# Editing a minibinder against the Microbacterium biopolymer transporter Tol

The target is the biopolymer transporter Tol from Microbacterium.

Target sequence: MDHPQSDDPQRRDANRVVVTVTRTGGIAGRRRLWRAEPPPDDTARWEELLGRCPWDEVAAGGAGGDRFVWAIRAVDDRTREAELADARLQGPWRELVDAVRAAAS

Starting binder sequence: NLPISREELFQIALYYYRRFLRVARRDDARGRPLNEREAEEILREFFRVLRRYLSEAEARRAHRKLVDAMDDVDAELIRRRRERRRRQQ

All structures and binding effects here are computed predictions, not measurements.

## Trial 1

Binder Glu40, in helix 2, only grazes target Ile27. Changing glutamate 40 to glutamine leaves predicted binding about equal: true or false?

Prediction: False; the variant is expected to bind better and becomes the working design, the base for further edits until another is kept. Gln40 hydrogen-bonds to the backbone of target Ile27. The benefit may come from that bond or simply from removing a negative charge beside the target's loop.

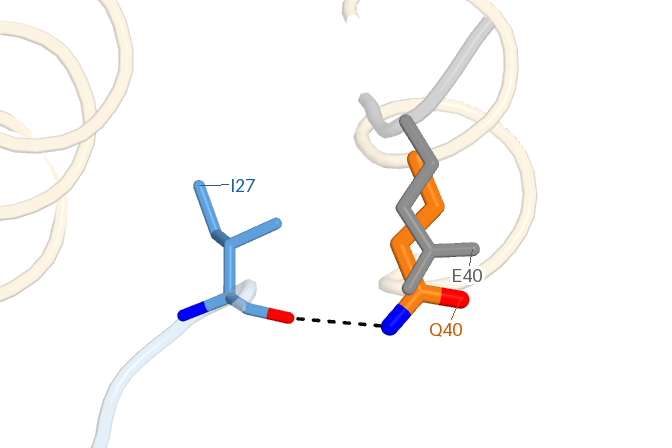
Glutamate 40 to glutamine beside target Ile27, with the old side chain gray, the new one orange and the target blue. Only one of the repeated predictions is pictured each time, with dashes for its possible hydrogen bonds; only those that persist from model to model count as bonds in the text.

## Trial 2

Binder Asp68, in helix 3, lies against target Arg30 and Arg32 and forms salt bridges with both. Is aspartate 68 to asparagine tolerated without loss of predicted affinity?

Prediction: No, modelled affinity falls. Asn68 still touches target Arg32 but makes neither bridge. The two side chains have similar shapes, so the missing charge is the likely cause.

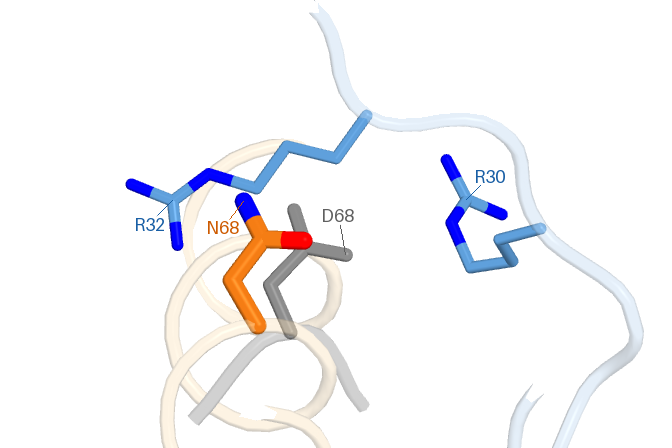
Aspartate 68 to asparagine, with target Arg30 and Arg32.

## Trial 3

Binder Ile4 sits in a loop and has no lasting contact with the target. Would isoleucine 4 to methionine be an upgrade for predicted binding?

Prediction: No, it is computed to be a wash. Met4 also stays off the interface, which probably explains why.

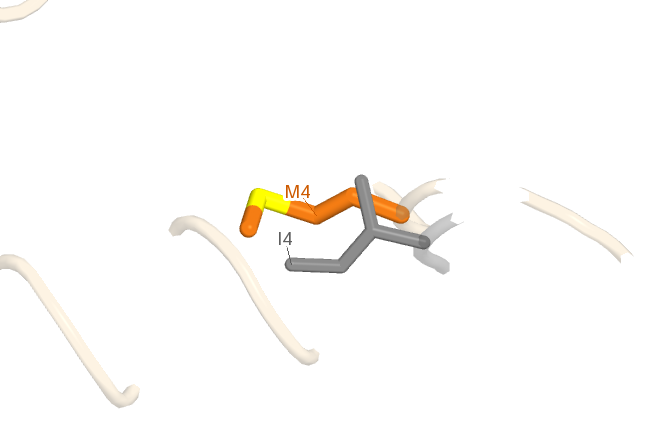
Isoleucine 4 to methionine, with no target residue near enough to draw.

## Trial 4

Binder Leu34, in a loop, rests on target Ile27 and makes a backbone hydrogen bond with target Arg67. Leucine 34 to aspartate roughly matches the working design in predicted binding: true or false?

Prediction: False; modelled binding is far worse. Asp34 only brushes target Arg67, and binder Glu36 loses its packing and salt bridge with that arginine. A carboxylate is probably a poor substitute for hydrophobic cover over target Ile27.

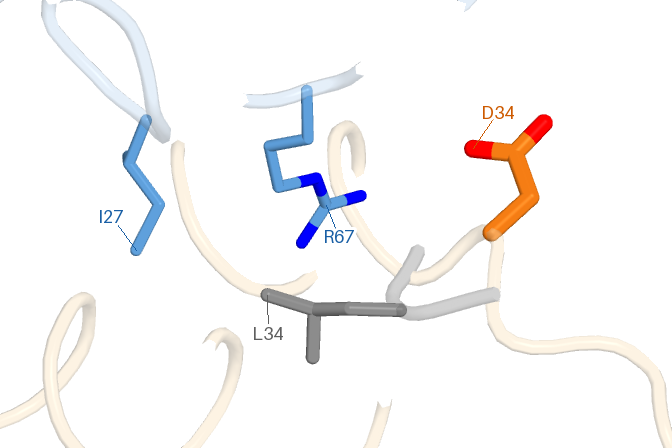
Leucine 34 to aspartate, with target Ile27 and Arg67.

## Trial 5

Binder Asp68 pairs with target Arg30 and Arg32. Does predicted affinity survive aspartate 68 to glycine?

Prediction: No, the computed loss is large. Gly68 hardly reaches target Arg23 and Arg32, and both salt bridges vanish. Besides removing charge and packing, glycine may loosen helix 3.

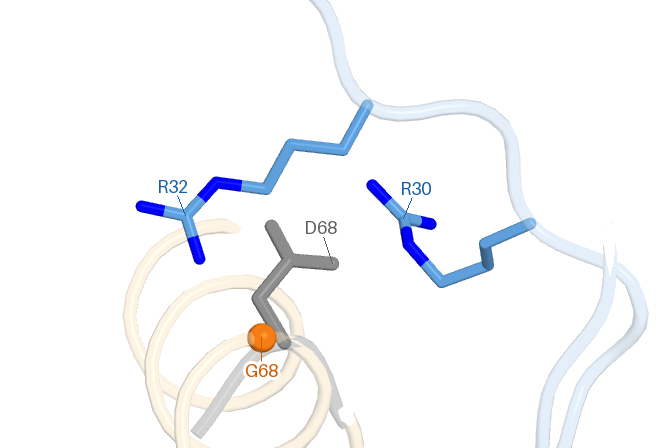
Aspartate 68 to glycine, with target Arg30 and Arg32.

## Trial 6

Binder Met70, in helix 3, leans on target Ile27. Suppose someone changes methionine 70 to tyrosine. Is that a predicted upgrade?

Prediction: No, a downgrade in modelled binding. Tyr70 finds no stable target contact. Binder Phe20 and Leu34 also leave target Ile27, although binder Glu36 and Gln40 move against it. The rigid ring probably fits this hydrophobic cluster less well than flexible methionine.

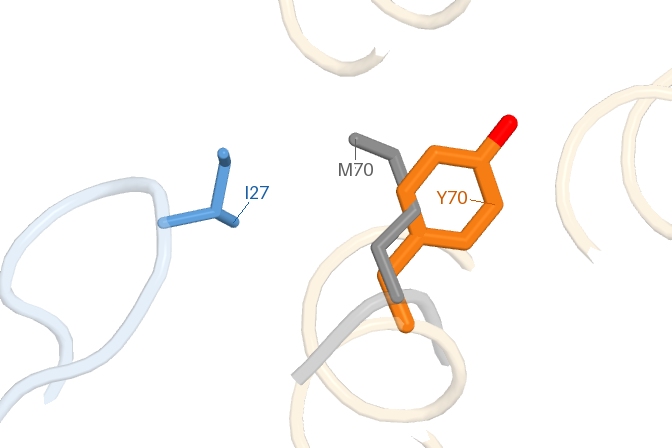
Methionine 70 to tyrosine, with target Ile27.

## Trial 7

Binder Arg64, in helix 3, touches target Arg30 despite their shared positive charge. Arginine 64 to glutamate leaves predicted binding about the same: true or false?

Prediction: True, the two are expected to bind about equally, and Arg64 stays. Glu64 keeps the packing and gains a salt bridge with target Arg30. The contacts do not explain why this brings no benefit.

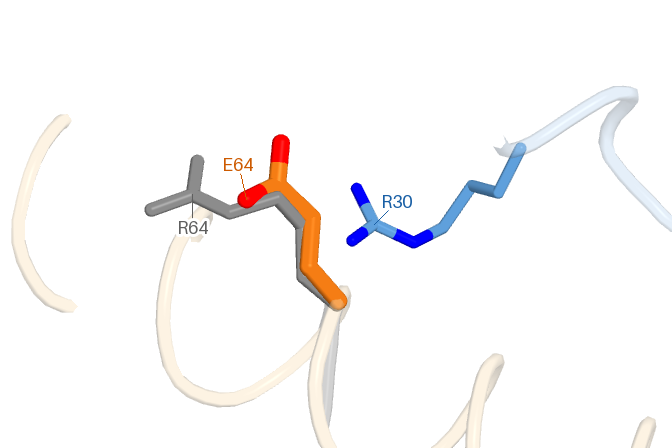
Arginine 64 to glutamate, with target Arg30.

## Trial 8

Binder Asp68 offers its carboxylate to target Arg30 and Arg32. Is aspartate 68 to glutamate tolerated without loss of predicted affinity?

Prediction: No, modelled affinity drops sharply. Glu68 touches target Arg32 but forms neither salt bridge, and binder Phe20 loses target Ile27. Charge alone seems insufficient: the extra methylene probably puts the carboxylate out of position.

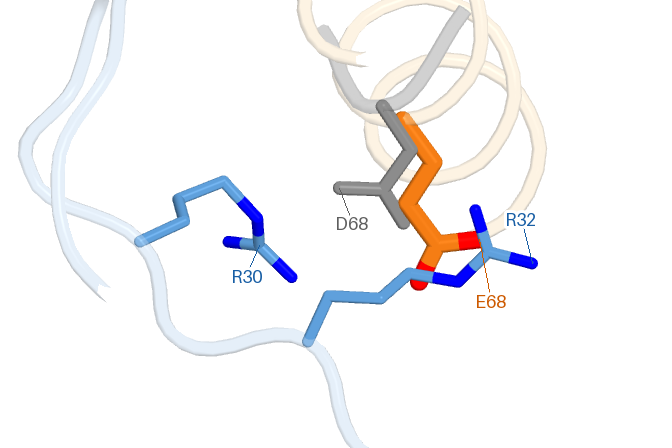
Aspartate 68 to glutamate, with target Arg30 and Arg32.

## Trial 9

Binder Asp71, in helix 3, hydrogen-bonds to the backbone of target Ile27 and sits against target Phe68. Would aspartate 71 to isoleucine upgrade predicted binding?

Prediction: No, it is a large computed downgrade. Ile71 contacts target Ile27, Arg30 and Phe68, but its side chain cannot hydrogen-bond, and binder Gln40 loses its own bond to the loop. Added hydrophobic contact apparently cannot replace a close polar fit.

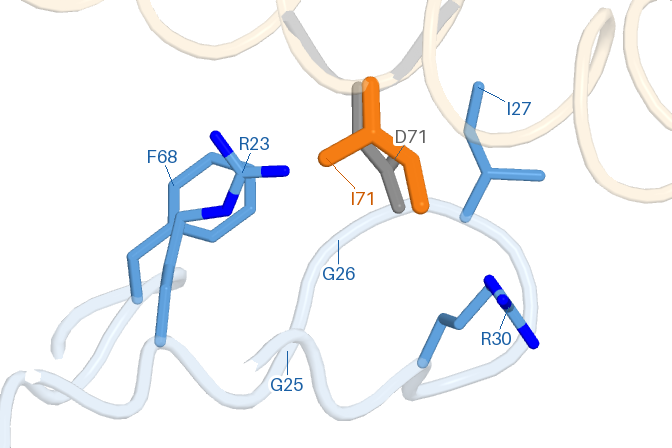
Aspartate 71 to isoleucine, with target residues including Ile27, Arg30 and Phe68.

## Trial 10

Binder Asp74, in helix 3, forms a salt bridge with target Arg67. Aspartate 74 to arginine is predicted to bind about as well as the working design: true or false?

Prediction: False; expected binding is far worse. The variant cannot be placed reliably on the target, so its contacts are unknown. Repulsion from target Arg67 is a plausible cause.

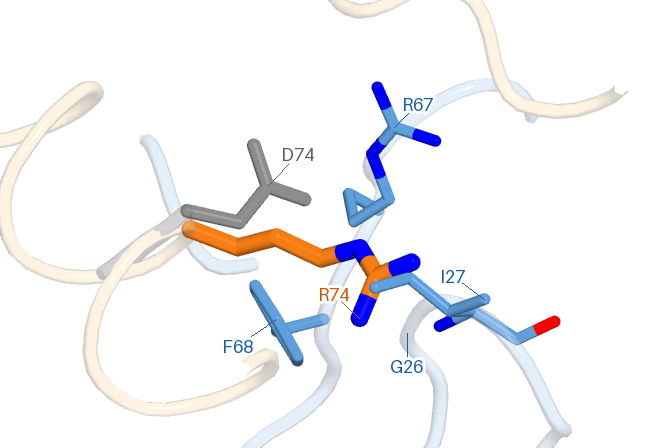
Aspartate 74 to arginine, laid onto the earlier design's pose, with target Gly26, Ile27, Arg67 and Phe68.

## Trial 11

Binder Ala75, in helix 3, touches target Phe68. Is alanine 75 to glutamate tolerated without loss of predicted affinity?

Prediction: Yes, and modelled affinity even improves, so Glu75 joins Gln40 in the working design. It forms salt bridges with target Arg23, Arg94 and Arg101 while lying against target Phe68 and Trp70. Glutamate seems to suit both surfaces, offering methylenes to the rings and charge to arginines that alanine cannot reach.

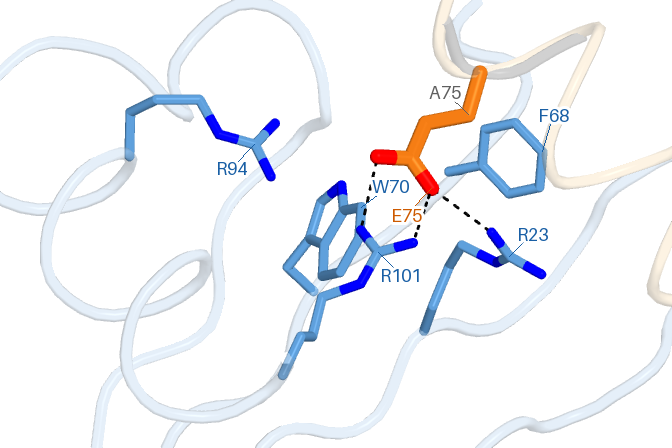
Alanine 75 to glutamate, with target Arg23, Phe68, Trp70, Arg94 and Arg101.

## Trial 12

Binder Asp71 now contacts target Gly26 and Phe68 while bonding to the Ile27 backbone. Suppose someone changes aspartate 71 to glutamate. Is that a predicted upgrade?

Prediction: No, computed binding weakens. Glu71 keeps those contacts, adds packing against target Ile27 and bonds to the backbone of target Ala28. These contacts do not account for the loss; the longer chain may be strained in this space.

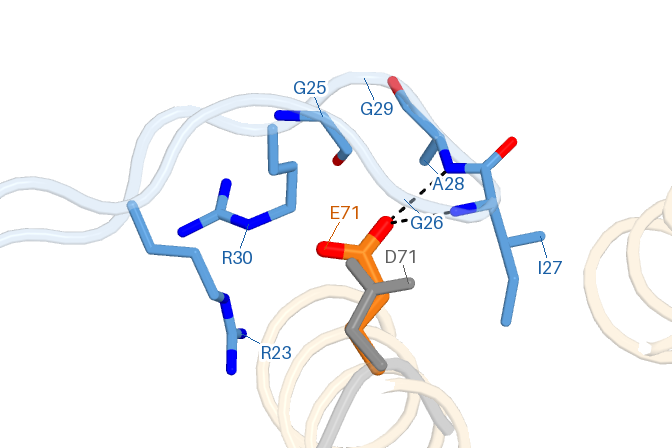
Aspartate 71 to glutamate, with target residues including Gly26, Ile27 and Ala28.

## Trial 13

Binder Phe20 reaches from helix 1 to target Ile27. Phenylalanine 20 to glutamine leaves predicted binding about equal: true or false?

Prediction: False; modelled binding is much weaker. Gln20 has no persistent target contact, binder Leu34 leaves target Ile27, and binder Glu36 separates from target Arg67. The ring probably both covers Ile27 and supports neighbouring binder side chains.

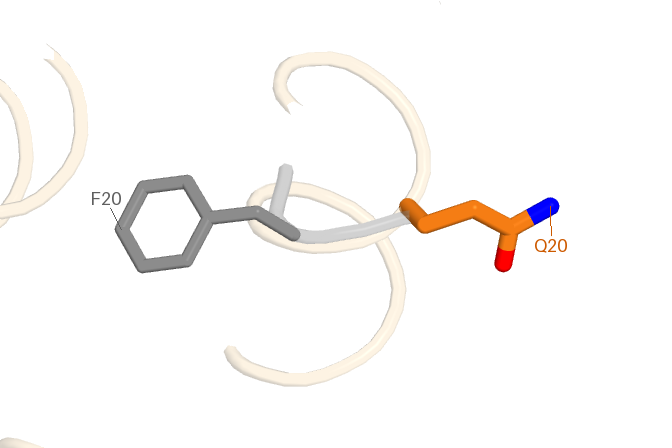
Phenylalanine 20 to glutamine, with the old binder laid onto the new pose and no target residue near enough to draw.

## Trial 14

Binder Arg86, near the end of helix 3, makes no sustained target contact. Is arginine 86 to histidine tolerated without loss of predicted affinity?

Prediction: Yes, computed affinity is essentially unchanged, and Arg86 stays. His86 does not engage the target either. Binder Arg82 loses its packing against target Asp86, apparently at little cost.

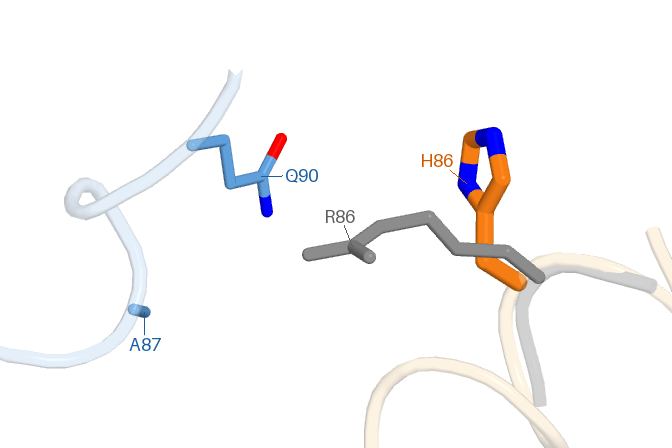
Arginine 86 to histidine, with target Ala87 and Gln90.

## Trial 15

Binder Asp71 sits against target Gly26 and Phe68, hydrogen-bonded to the Ile27 backbone. Would aspartate 71 to tyrosine be an upgrade for predicted binding?

Prediction: No, a steep modelled downgrade. Tyr71 retains the backbone bond and touches target Gly26, Ile27 and Arg30, but leaves Phe68. Binder Phe20 and Ala39 lose their packing against target Ile27, and Gln40 loses its bond there. The bulky ring likely displaces the loop from its other partners.

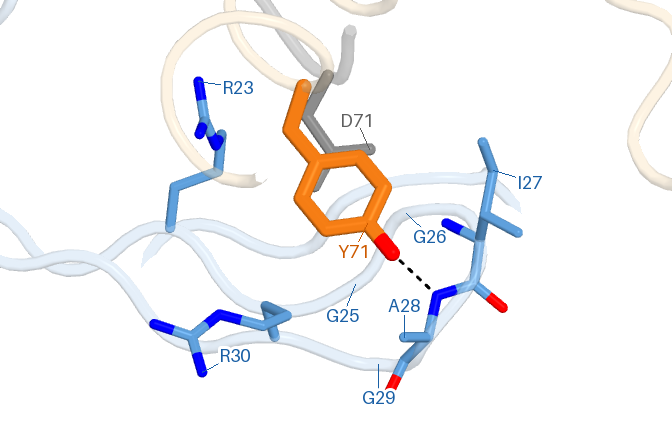
Aspartate 71 to tyrosine, with target residues including Gly26, Ile27 and Arg30.

## Trial 16

Binder Arg64 lies against the like-charged target Arg30. Arginine 64 to alanine roughly matches the working design in predicted binding: true or false?

Prediction: True, modelled binding is about equal, and the edit is set aside. Ala64 scarcely meets target Arg30. With positive, negative and small side chains faring alike, this position seems to contribute little.

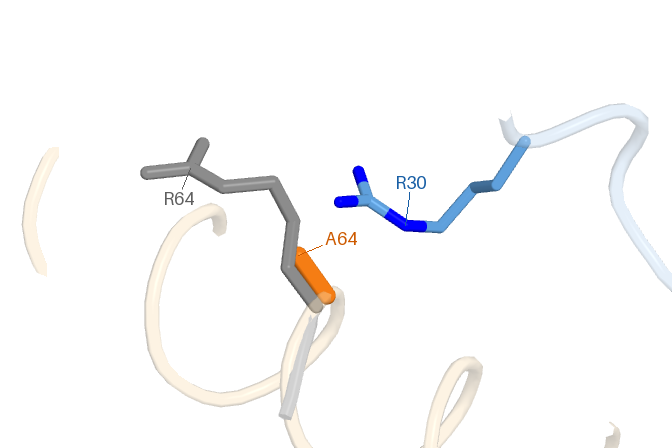
Arginine 64 to alanine, with target Arg30.

## Trial 17

Binder Asp68 bridges target Arg30 and Arg32 and rests on the latter. Does predicted affinity survive aspartate 68 to serine?

Prediction: No, expected affinity declines. Ser68 hydrogen-bonds to target Arg32 but makes no salt bridge, and binder Val67 loses target Ala28. A neutral hydroxyl probably replaces only part of what the carboxylate provides.

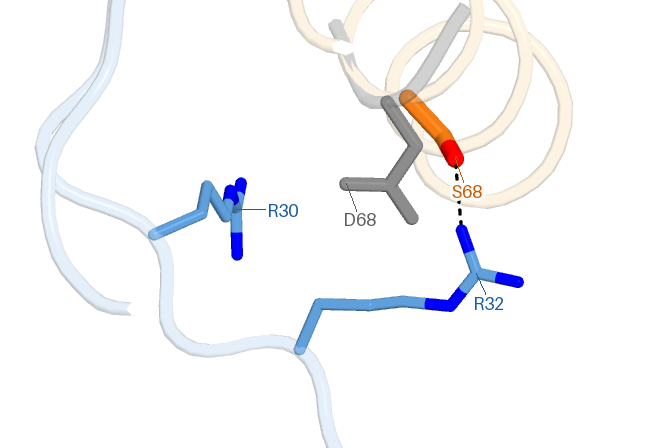
Aspartate 68 to serine, with target Arg30 and Arg32.

## Trial 18

Binder Arg79, in helix 3, holds its positive charge near target Arg94. Suppose someone changes arginine 79 to phenylalanine. Is that a predicted upgrade?

Prediction: No, computed binding is worse. Phe79 settles against target Arg94, binder Glu76 pairs with that arginine, and binder Ile78 meets target Asp86. However, salt bridges break between binder Asp72 and target Arg101, and between binder Arg82 and target Asp86. Those losses may outweigh the gains.

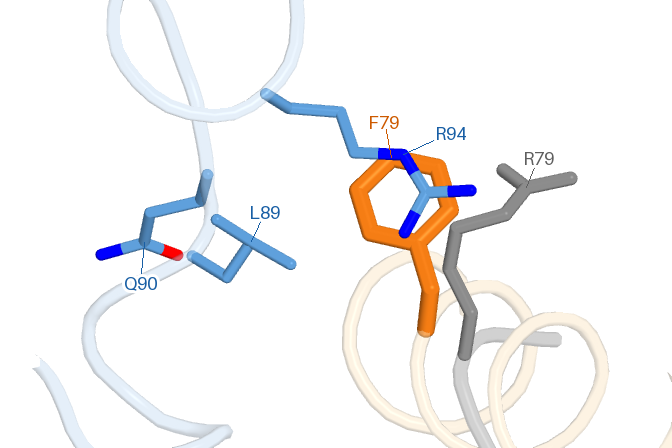
Arginine 79 to phenylalanine, with target Leu89, Gln90 and Arg94.

## Trial 19

Binder Gln40 hydrogen-bonds to the backbone of target Ile27. Glutamine 40 to arginine leaves predicted binding about equal: true or false?

Prediction: True, expected binding is similar, and Gln40 stays. Arg40 only skims target Ile27, without the hydrogen bond. This suggests that the gain in trial 1 owes more to removing glutamate than to making that bond.

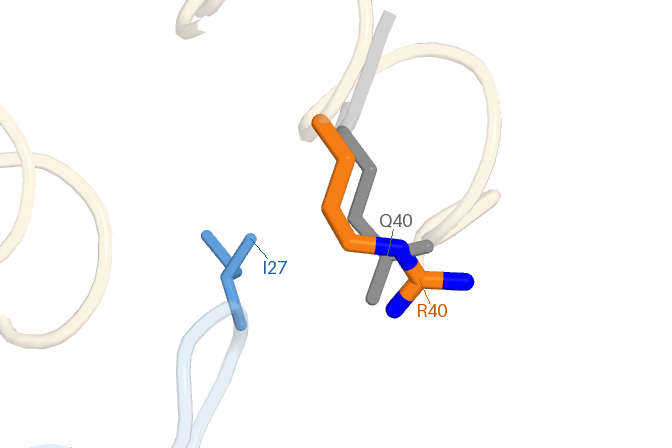
Glutamine 40 to arginine, with target Ile27.

## What this target wants from a binder

The best design carries glutamate 40 to glutamine and alanine 75 to glutamate. It is predicted to bind far better than the starting binder, and its interface is modelled with confidence.

Final binder sequence: NLPISREELFQIALYYYRRFLRVARRDDARGRPLNEREAQEILREFFRVLRRYLSEAEARRAHRKLVDAMDDVDEELIRRRRERRRRQQ

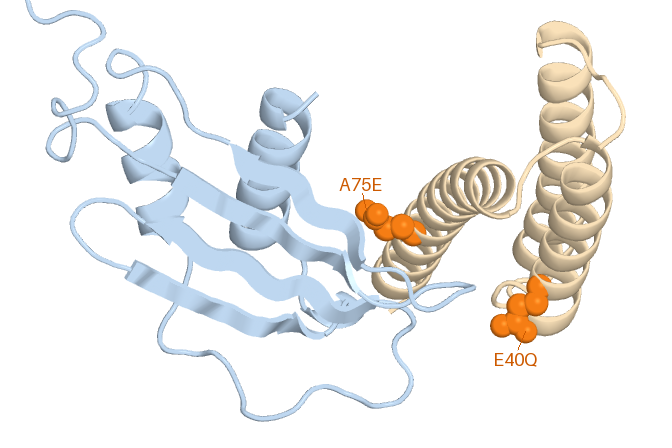
The whole final complex, with the target pale blue, the binder pale orange and the edited side chains, Gln40 and Glu75, as orange spheres.

The predictions favor an acidic face on binder helix 3, matched to the target's arginines. Binder Asp68 pairs with target Arg30 and Arg32, binder Asp74 with target Arg67, and binder Glu75 with target Arg23, Arg94 and Arg101. Length matters alongside charge: aspartate outperforms every replacement tried, even glutamate, both at binder position 68 and at position 71, where it bonds to the target's loop backbone.

They also favor hydrophobic cover around target Ile27, supplied by binder Phe20, Leu34 and Met70, with glutamine or arginine rather than glutamate at nearby position 40. Binder Glu36, Ala39, Val67, Asp72, Ile78 and Arg82 make contacts too, but no edit tests them. Binder positions 4, 64 and 86 are indifferent to the edits tried.

The predictions argue against polar replacements in the hydrophobic cluster, extra bulk at binder position 71, arginine at 74 and phenylalanine at 79. A new contact is best judged together with the neighbouring contacts it displaces.